Changing a minibinder against an Actinomycetes plasmid maintenance system killer protein

The target, which may be one domain of the full protein: MRVLFENEELQRAAEDPSYKPKRWSSDILKAYRRKIQFLRSAADERDLRALRSLNLEQLKGDRFGTSSIRLNKQYRLILKFLTEEDGRVVVVIELVDYH

The starting binder, 74 residues long: NLSFAERARAFEERNAPRVRAWLEANGYEGVTIEDILPYIEDGRPVVDVELIDKDGDPESLELDPEEYEKYENQ

The predicted pose of the binder on its target:
């Protein structure tokens, strides 16, 4: 899928090898970049749903219309899926504490 | 054309026996493998092993294929 980012920090963390967000551990940054590679490689959310370790979930309430995938035992990545003329697109919205 | 998920499943099936043997030999007892995924880091092939540990917590390991290829699933 084509991957878009909600903000500049998320985009730089994915695309600039020299950038590390100050609040992110090295382990979180590595997990994040690995998951971005999976998003880029997947054709749509069916490919993501087939990977057990991602634990793809649709969200409810205030986050209705979004989904999440697991980064590690503490954090999830909030996503939104869109359809455009040239295919399925995923928007990376934010990193959130799973607890 | 095979999807990313289909290629990942085939890779897991091919590599899981030796990865399990490596895990047991290296102190990862009572774990459940969720995925075994090929990954490129700095232009080199690595293997990402996503597992659930004995306490139910997810854990991610990075292995060089050469580290586990020498193990046998007996």
């Amino acid at each position: 899928m084509r991957v878009l980012f909600e903000n500049e920090e998320l985009q730089r963390a994915a695309e600039d090898p020299s950038y590390k967000p100050k609040r992110w551990s090295s382990d979180i940054l590595k997990a994040y970049r690995r998951k971005i590679q999976f998003l880029r490689s997947a054709a749509d959310e069916r490919d993501l749903r087939a990977l057990r370790s991602l634990n793809l979930e649709q969200l409810k309430g205030d986050r209705f219309g979004t989904s999440s995938i697991r980064l590690n035992k503490q954090y999830r990545l909030i996503l939104k899926f869109l359809t455009e003329e040239d295919g399925r697109v995923v928007v990376v919205i934010e990193l959130v504490d799973y607890h | 054309n095979l999807s990313f998920a289909e290629r990942a499943r085939a890779f897991e099936e091919r590599n899981a026996p030796r990865v399990r043997a490596w895990l047991e030999a290296n102190g990862y007892e009572g774990v459940t493998i969720e995925d075994i995924l090929p990954y490129i880091e700095d232009g080199r092939p690595v293997v990402d092993v996503e597992l659930i540990d004995k306490d139910g917590d997810p854990e991610s390991l990075e292995l060089d294929p050469e580290e586990y290829e020498k193990y046998e699933n007996q």

The site on the target is largely helical and rich in positive charge, including Arg34, Lys35, Arg52, Arg70 and Lys73, with hydrophobic Phe38, Ala42 and Leu51 and polar Ser41 and Ser53 among them. The binder meets it with its first helix and three strands. All structures and binding outcomes here come from computer prediction, with nothing measured in the lab.

The first variant changes binder Asp35 to Trp. This aspartate, in the first strand, lies against target Leu51 and Ser53 and hydrogen bonds to Ser53 and to the backbone of Arg52 and Ser53. The variant is predicted to bind far worse than the start, and no reliable placement on the target emerges. A bulky indole probably cannot replace a small carboxylate that accepts several hydrogen bonds.

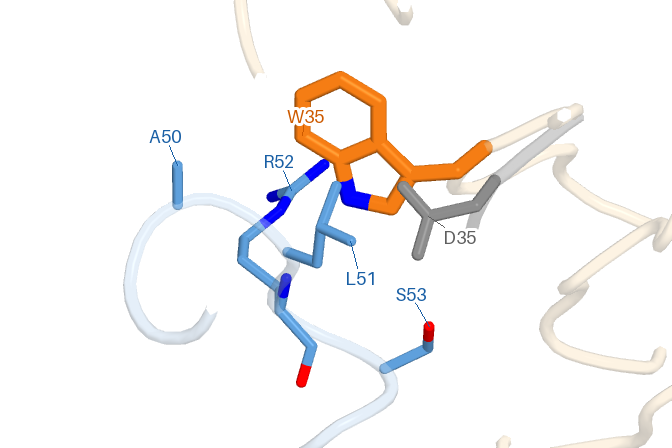
Binder Asp35 to Trp near target Ala50, Leu51, Arg52 and Ser53, with the old side chain gray, the new one orange and target residues blue. In every panel, a dashed line is a polar contact in that particular model; the discussion ignores those that don't recur across predictions.

Changing binder Asp35 to Ser puts a small hydroxyl at that same spot beside target Arg52 and Ser53. Predicted binding is worse. Serine keeps a hydrogen bond to Ser53 but loses those to the target backbone, and binder Glu12 and Glu34 lose bonds to Arg52. Being small and polar appears to be only part of the job.

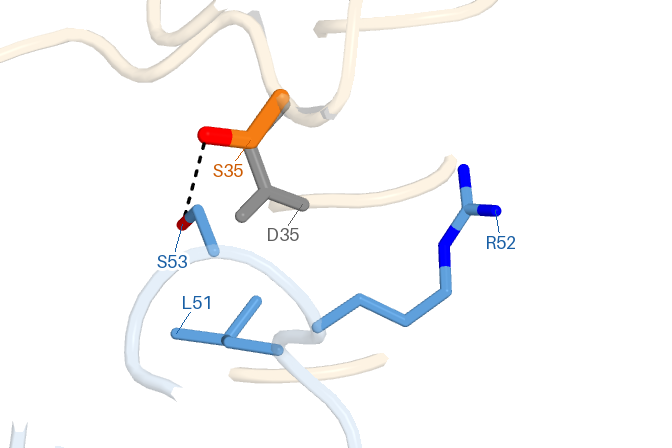
Binder Asp35 to Ser, with target Leu51, Arg52 and Ser53.

In the binder's second strand, Asp48 to Gln replaces a residue that touches target Arg34 and forms a salt bridge with it. This variant is predicted to bind about as well as the start and is not kept. Glutamine still touches Arg34 and hydrogen bonds to it, which suggests that a neutral polar partner is enough here.

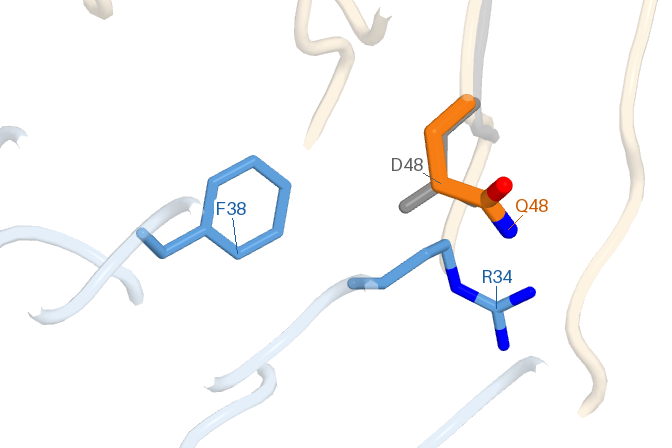
Binder Asp48 to Gln, with target Arg34 and Phe38.

Binder Asp55 to Asn removes a charge from a loop residue that has no consistent contact with the target. The variant is predicted to bind far better and becomes the best design so far. Asparagine makes no consistent contact either, and binder Glu62 loses its salt bridge to target Arg34. The contacts do not explain the gain, though an effect on the loop's shape is possible.

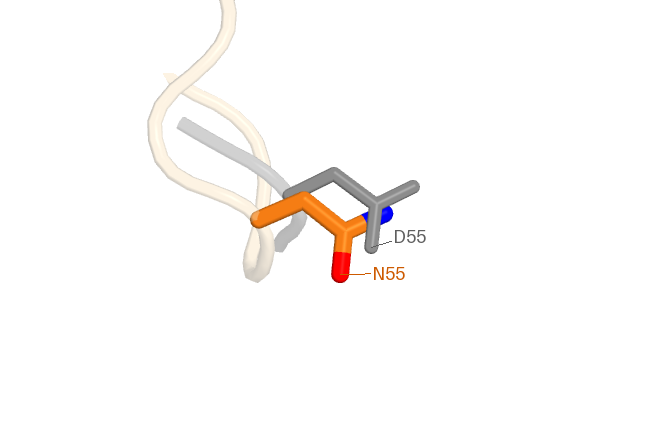
Binder Asp55 to Asn, with no target residue close enough to draw.

With Asn55 carried forward, the next change is binder Glu12 to Phe, in the first helix, where the glutamate forms a salt bridge with target Arg52. The prediction is for worse binding. The ring finds no lasting partner, and although salt bridges appear elsewhere, binder Ala5 loses contact with target Asp47 and binder Glu34 loses its backbone hydrogen bond to Arg52. An aromatic ring may unsettle how this helix sits.

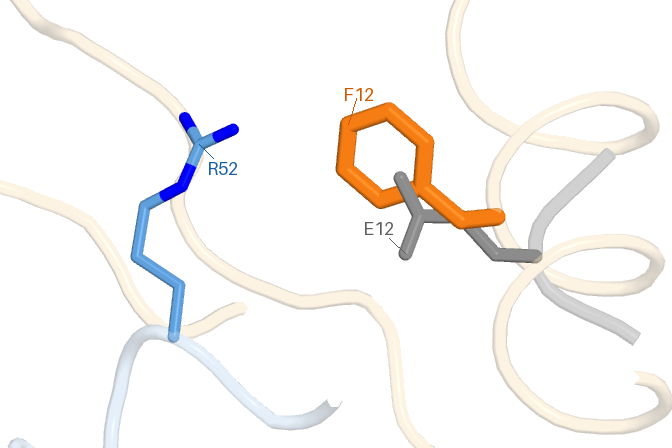
Binder Glu12 to Phe, with target Arg52.

Binder Glu12 to Tyr swaps the same partner of target Arg52 for a ring bearing a hydroxyl. It too is predicted to bind worse. Tyrosine does not engage the target, and backbone hydrogen bonds from binder Ala5 to target Asp47 and binder Ile40 to target Gln37 disappear. Neither ring seems to offer anything in return for the salt bridge.

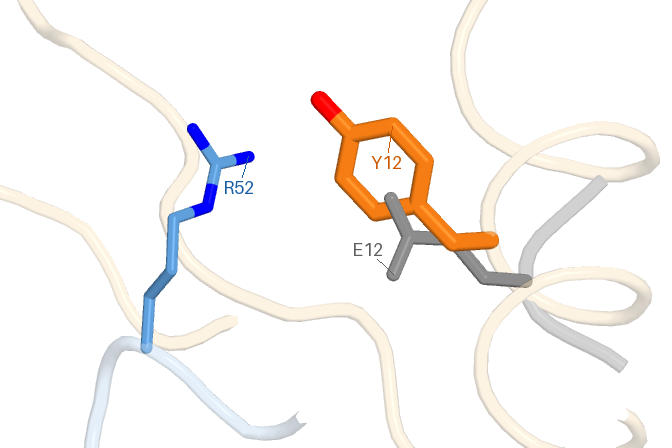
Binder Glu12 to Tyr, with target Arg52.

Another variant changes binder Asp35 to Tyr, replacing the carboxylate bonded to the target backbone at Arg52 and Ser53. Binding is predicted to be far worse. The binder shifts, with tyrosine hydrogen bonding to target Lys35 and resting against Phe38 and Leu51, while binder Phe4 leaves target Ala42, Asp47 and Leu51. The ring apparently fits only by displacing the rest of the interface.

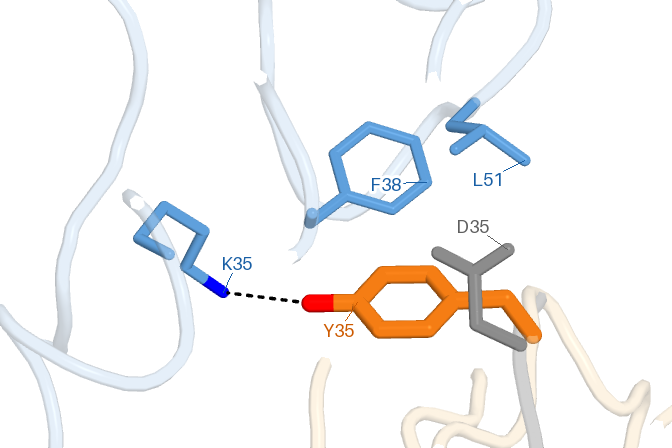
Binder Asp35 to Tyr, with target Lys35, Phe38 and Leu51 and the old binder laid onto the new pose.

Binder Phe4 to Tyr adds a hydroxyl to a ring in the first helix that nestles among target Phe38, Ser41, Ala42, Asp47 and Leu51. This one is predicted to bind better, making it the best design so far. Tyrosine keeps all those neighbors except Phe38. Its hydroxyl may suit the partly polar patch, but no new hydrogen bond appears to confirm that.

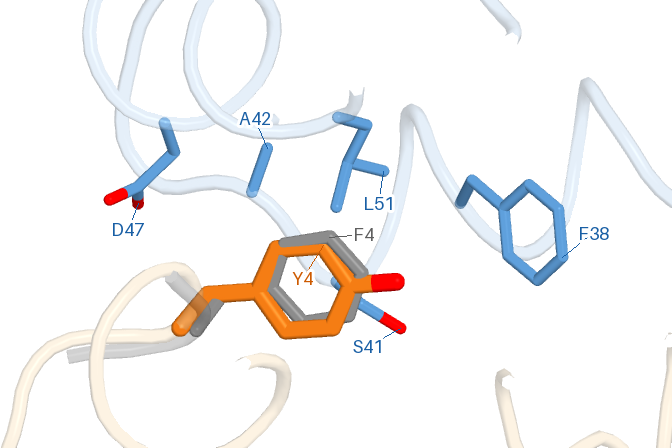
Binder Phe4 to Tyr, with target Phe38, Ser41, Ala42, Asp47 and Leu51.

On the design with Tyr4 and Asn55, binder Glu34 to Leu alters a first-strand residue that touches target Arg52 and Ser53, hydrogen bonds to Arg52 through its backbone and forms a salt bridge with Arg70. The result is far worse predicted binding. Leucine preserves all of these except the salt bridge, so pairing with Arg70 is probably important. Binder Ser60 also loses its hydrogen bond to target Arg34.

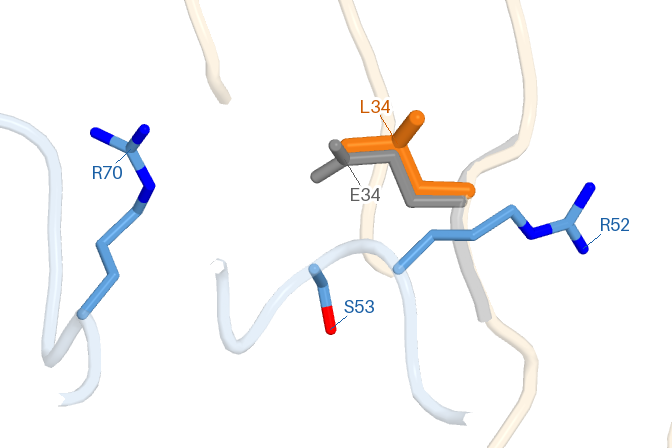
Binder Glu34 to Leu, with target Arg52, Ser53 and Arg70.

Two binder changes come together in Asp35 to Gly and Asp48 to Lys. The first aspartate bonds to target Arg52 and Ser53, while the second pairs with Arg34 and now also touches Phe38. The variant is predicted to bind far worse, and its position on the target is uncertain. Glycine has no side chain for hydrogen bonding and lysine could repel Arg34, but their effects cannot be separated.

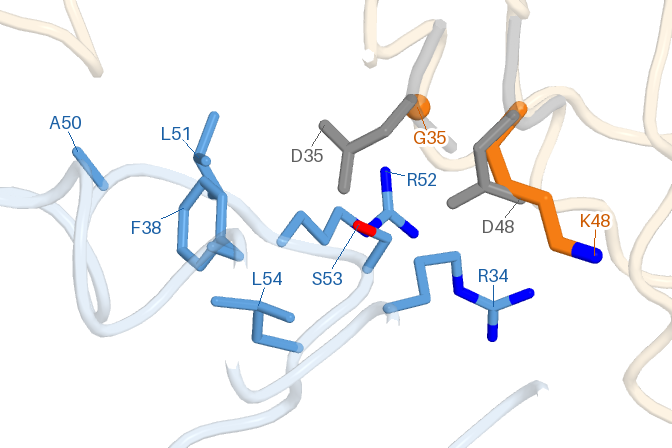
Binder Asp35 to Gly and Asp48 to Lys, with target residues including Arg34, Phe38, Arg52 and Ser53.

Binder Tyr4 to Gly and Glu12 to Ile together replace the ring against target Ser41, Ala42, Asp47 and Leu51 and the salt bridge partner of Arg52. This pair is predicted to bind far worse. Glycine only grazes Asp47, and isoleucine has no regular target contact. Emptying the ring's patch is a plausible cause, and glycine can also weaken a helix, though isoleucine may contribute.

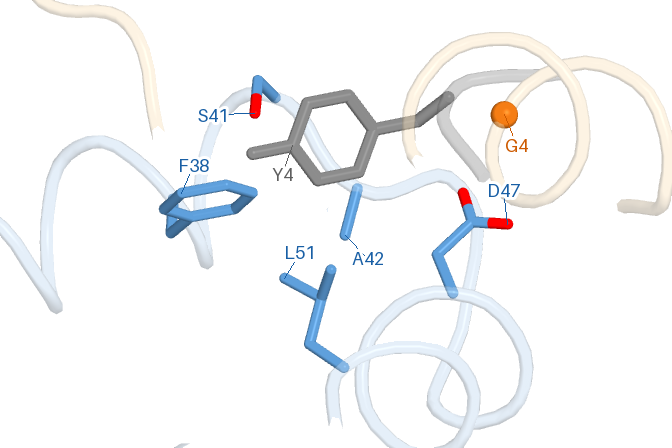
Binder Tyr4 to Gly, with target Phe38, Ser41, Ala42, Asp47 and Leu51.

Binder Arg14 to Glu reverses a charge in the first helix, at a position without persistent target contact. Predicted binding is far worse. The glutamate also stays clear of the target, yet binder Tyr4 trades target Ala42 and Leu51 for Phe38. No direct contact accounts for this, so the helix may be affected from within the binder.

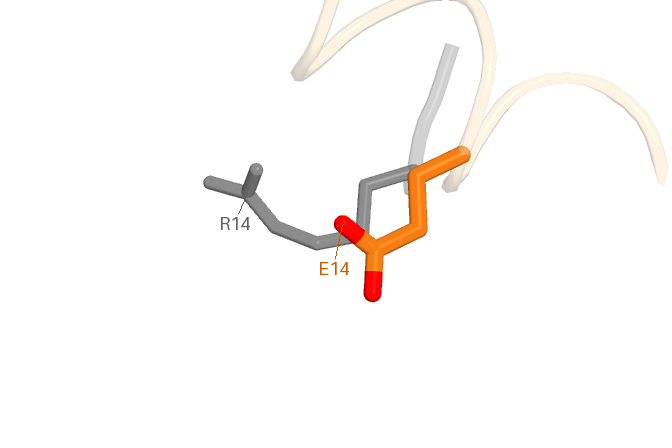
Binder Arg14 to Glu, with no target residue near enough to show.

The next variant combines binder Glu41 to Trp and Glu50 to Trp. In the best design so far, Glu41 in the first strand pairs with target Lys30, while Glu50 in the second pairs with Arg34 and touches Ser53. It is predicted to bind far worse. Trp41 finds no stable contact, and Trp50 lies against target Ser53 and Asn72. Trading two salt bridges for bulky rings likely suits this basic surface poorly, though neither change can be blamed alone.

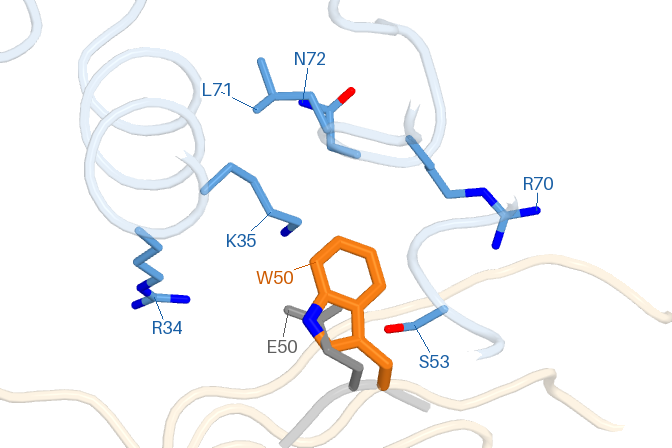
Binder Glu50 to Trp, with target Arg34, Lys35, Ser53, Arg70, Leu71 and Asn72.

Binder Glu12 to Lys reverses the charge that pairs with target Arg52. The prediction here is far worse binding. Lysine sits close to the like-charged arginine, and binder Tyr4 and Ala5 lose some of their contacts. Repulsion would explain why this costs more than either aromatic ring did.

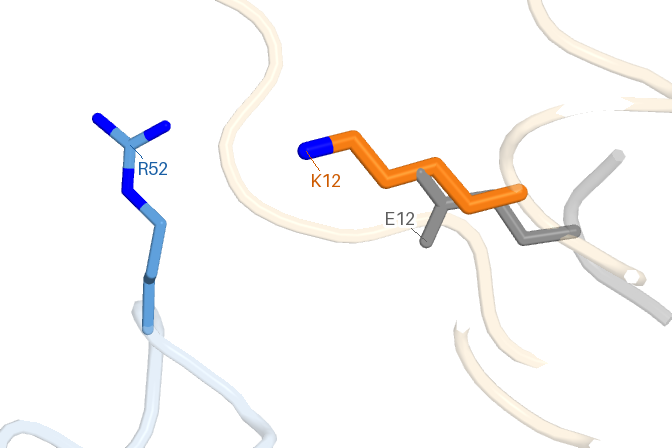
Binder Glu12 to Lys, with target Arg52.

Binder Tyr39 to Phe and Glu41 to Asp both trim the first strand, where the tyrosine touches target Arg34 and Gln37 and the glutamate pairs with Lys30. Predicted binding is essentially unchanged, and the pair is not carried forward. Phenylalanine keeps both contacts, while the shorter aspartate loses the salt bridge. The hydroxyl and that bridge both look dispensable, unless the changes offset each other.

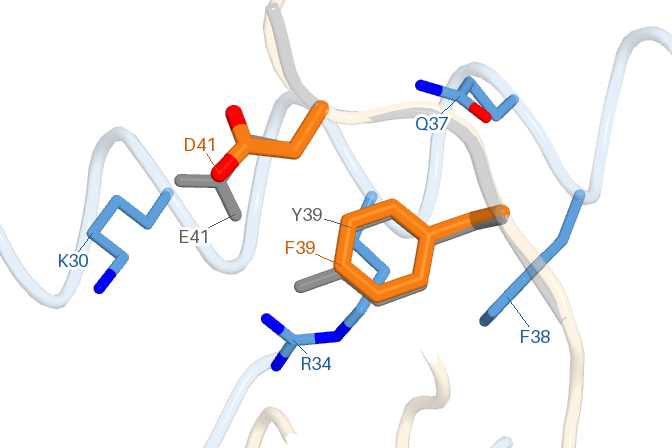
Binder Tyr39 to Phe and Glu41 to Asp, with target Lys30, Arg34, Gln37 and Phe38.

Binder Glu12 to Leu and Glu62 to Gln remove two charges, one paired with target Arg52 and the other, in the third strand, with Lys30. The variant is predicted to bind better and becomes the best design so far. Leucine has no sustained target contact, glutamine rests against target Arg34, and several polar contacts vanish elsewhere. The contacts do not explain the gain, and neither change is tested alone. Leucine may suit the helix better than the rings did; in any case, the Arg52 salt bridge is not essential in this combination.

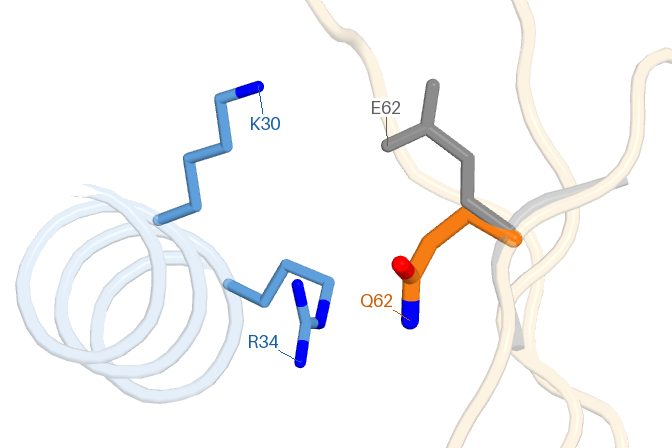
Binder Glu62 to Gln, with target Lys30 and Arg34.

With that pair retained, binder Asp35 to Gln is combined with Ile40 to Val. The aspartate still bonds to target Arg52 and Ser53, and the isoleucine's backbone hydrogen bonds to Gln37. This variant is predicted to bind far worse, with no dependable bound arrangement. Earlier results make the longer, neutral glutamine the likelier cause, but valine is not cleared.

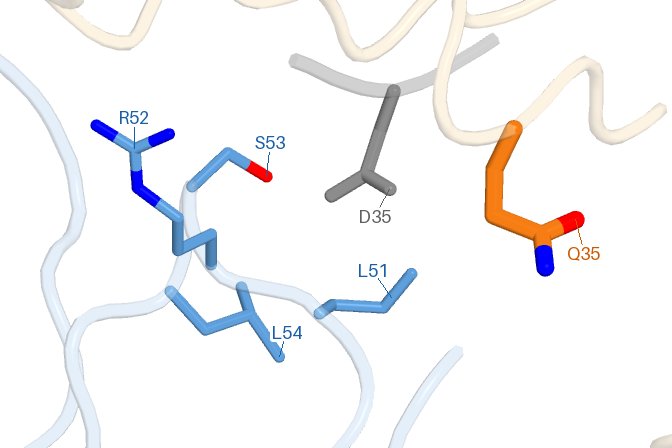
Binder Asp35 to Gln, with target Leu51, Arg52, Ser53 and Leu54.

The best design overall carries Phe4 to Tyr, Glu12 to Leu, Asp55 to Asn and Glu62 to Gln. It is predicted to bind far better than the start, with a confidently modelled interface.

Its sequence is: NLSYAERARAFLERNAPRVRAWLEANGYEGVTIEDILPYIEDGRPVVDVELIDKNGDPESLQLDPEEYEKYENQ

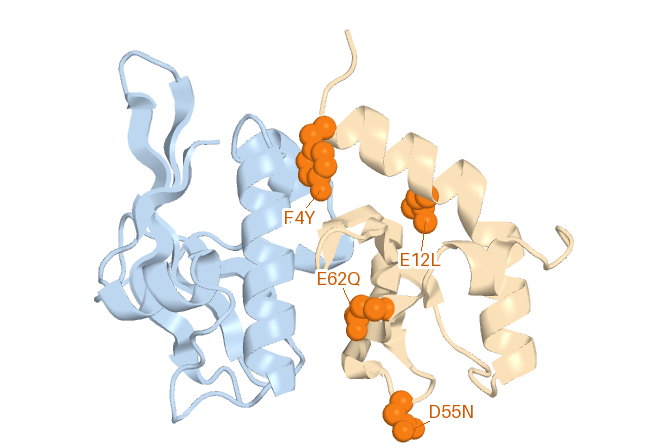
The final complex, with the target pale blue, the binder pale orange and side chains that differ from the start as orange spheres.

For this target, the predictions favor two acidic anchors in the binder's first strand: Asp35, bonded to the target backbone at Arg52 and Ser53, and Glu34, paired with target Arg70. Every variant replacing either fares worse. They also favor an aromatic ring at binder position 4, preferably tyrosine, against target Ser41, Ala42, Asp47 and Leu51. Around target Arg34 there is more latitude, with aspartate or glutamine serving at binder position 48 and apparently either tyrosine or phenylalanine at 39.

Despite the basic site, extra negative charge is not automatically favored. The predictions prefer Asn55 in the binder, Leu12 together with Gln62, and Arg14 over glutamate, for reasons the contacts leave open. They argue against bulky rings at binder positions 12 and 35, a positive charge facing target Arg52, and tryptophans at binder positions 41 and 50 together.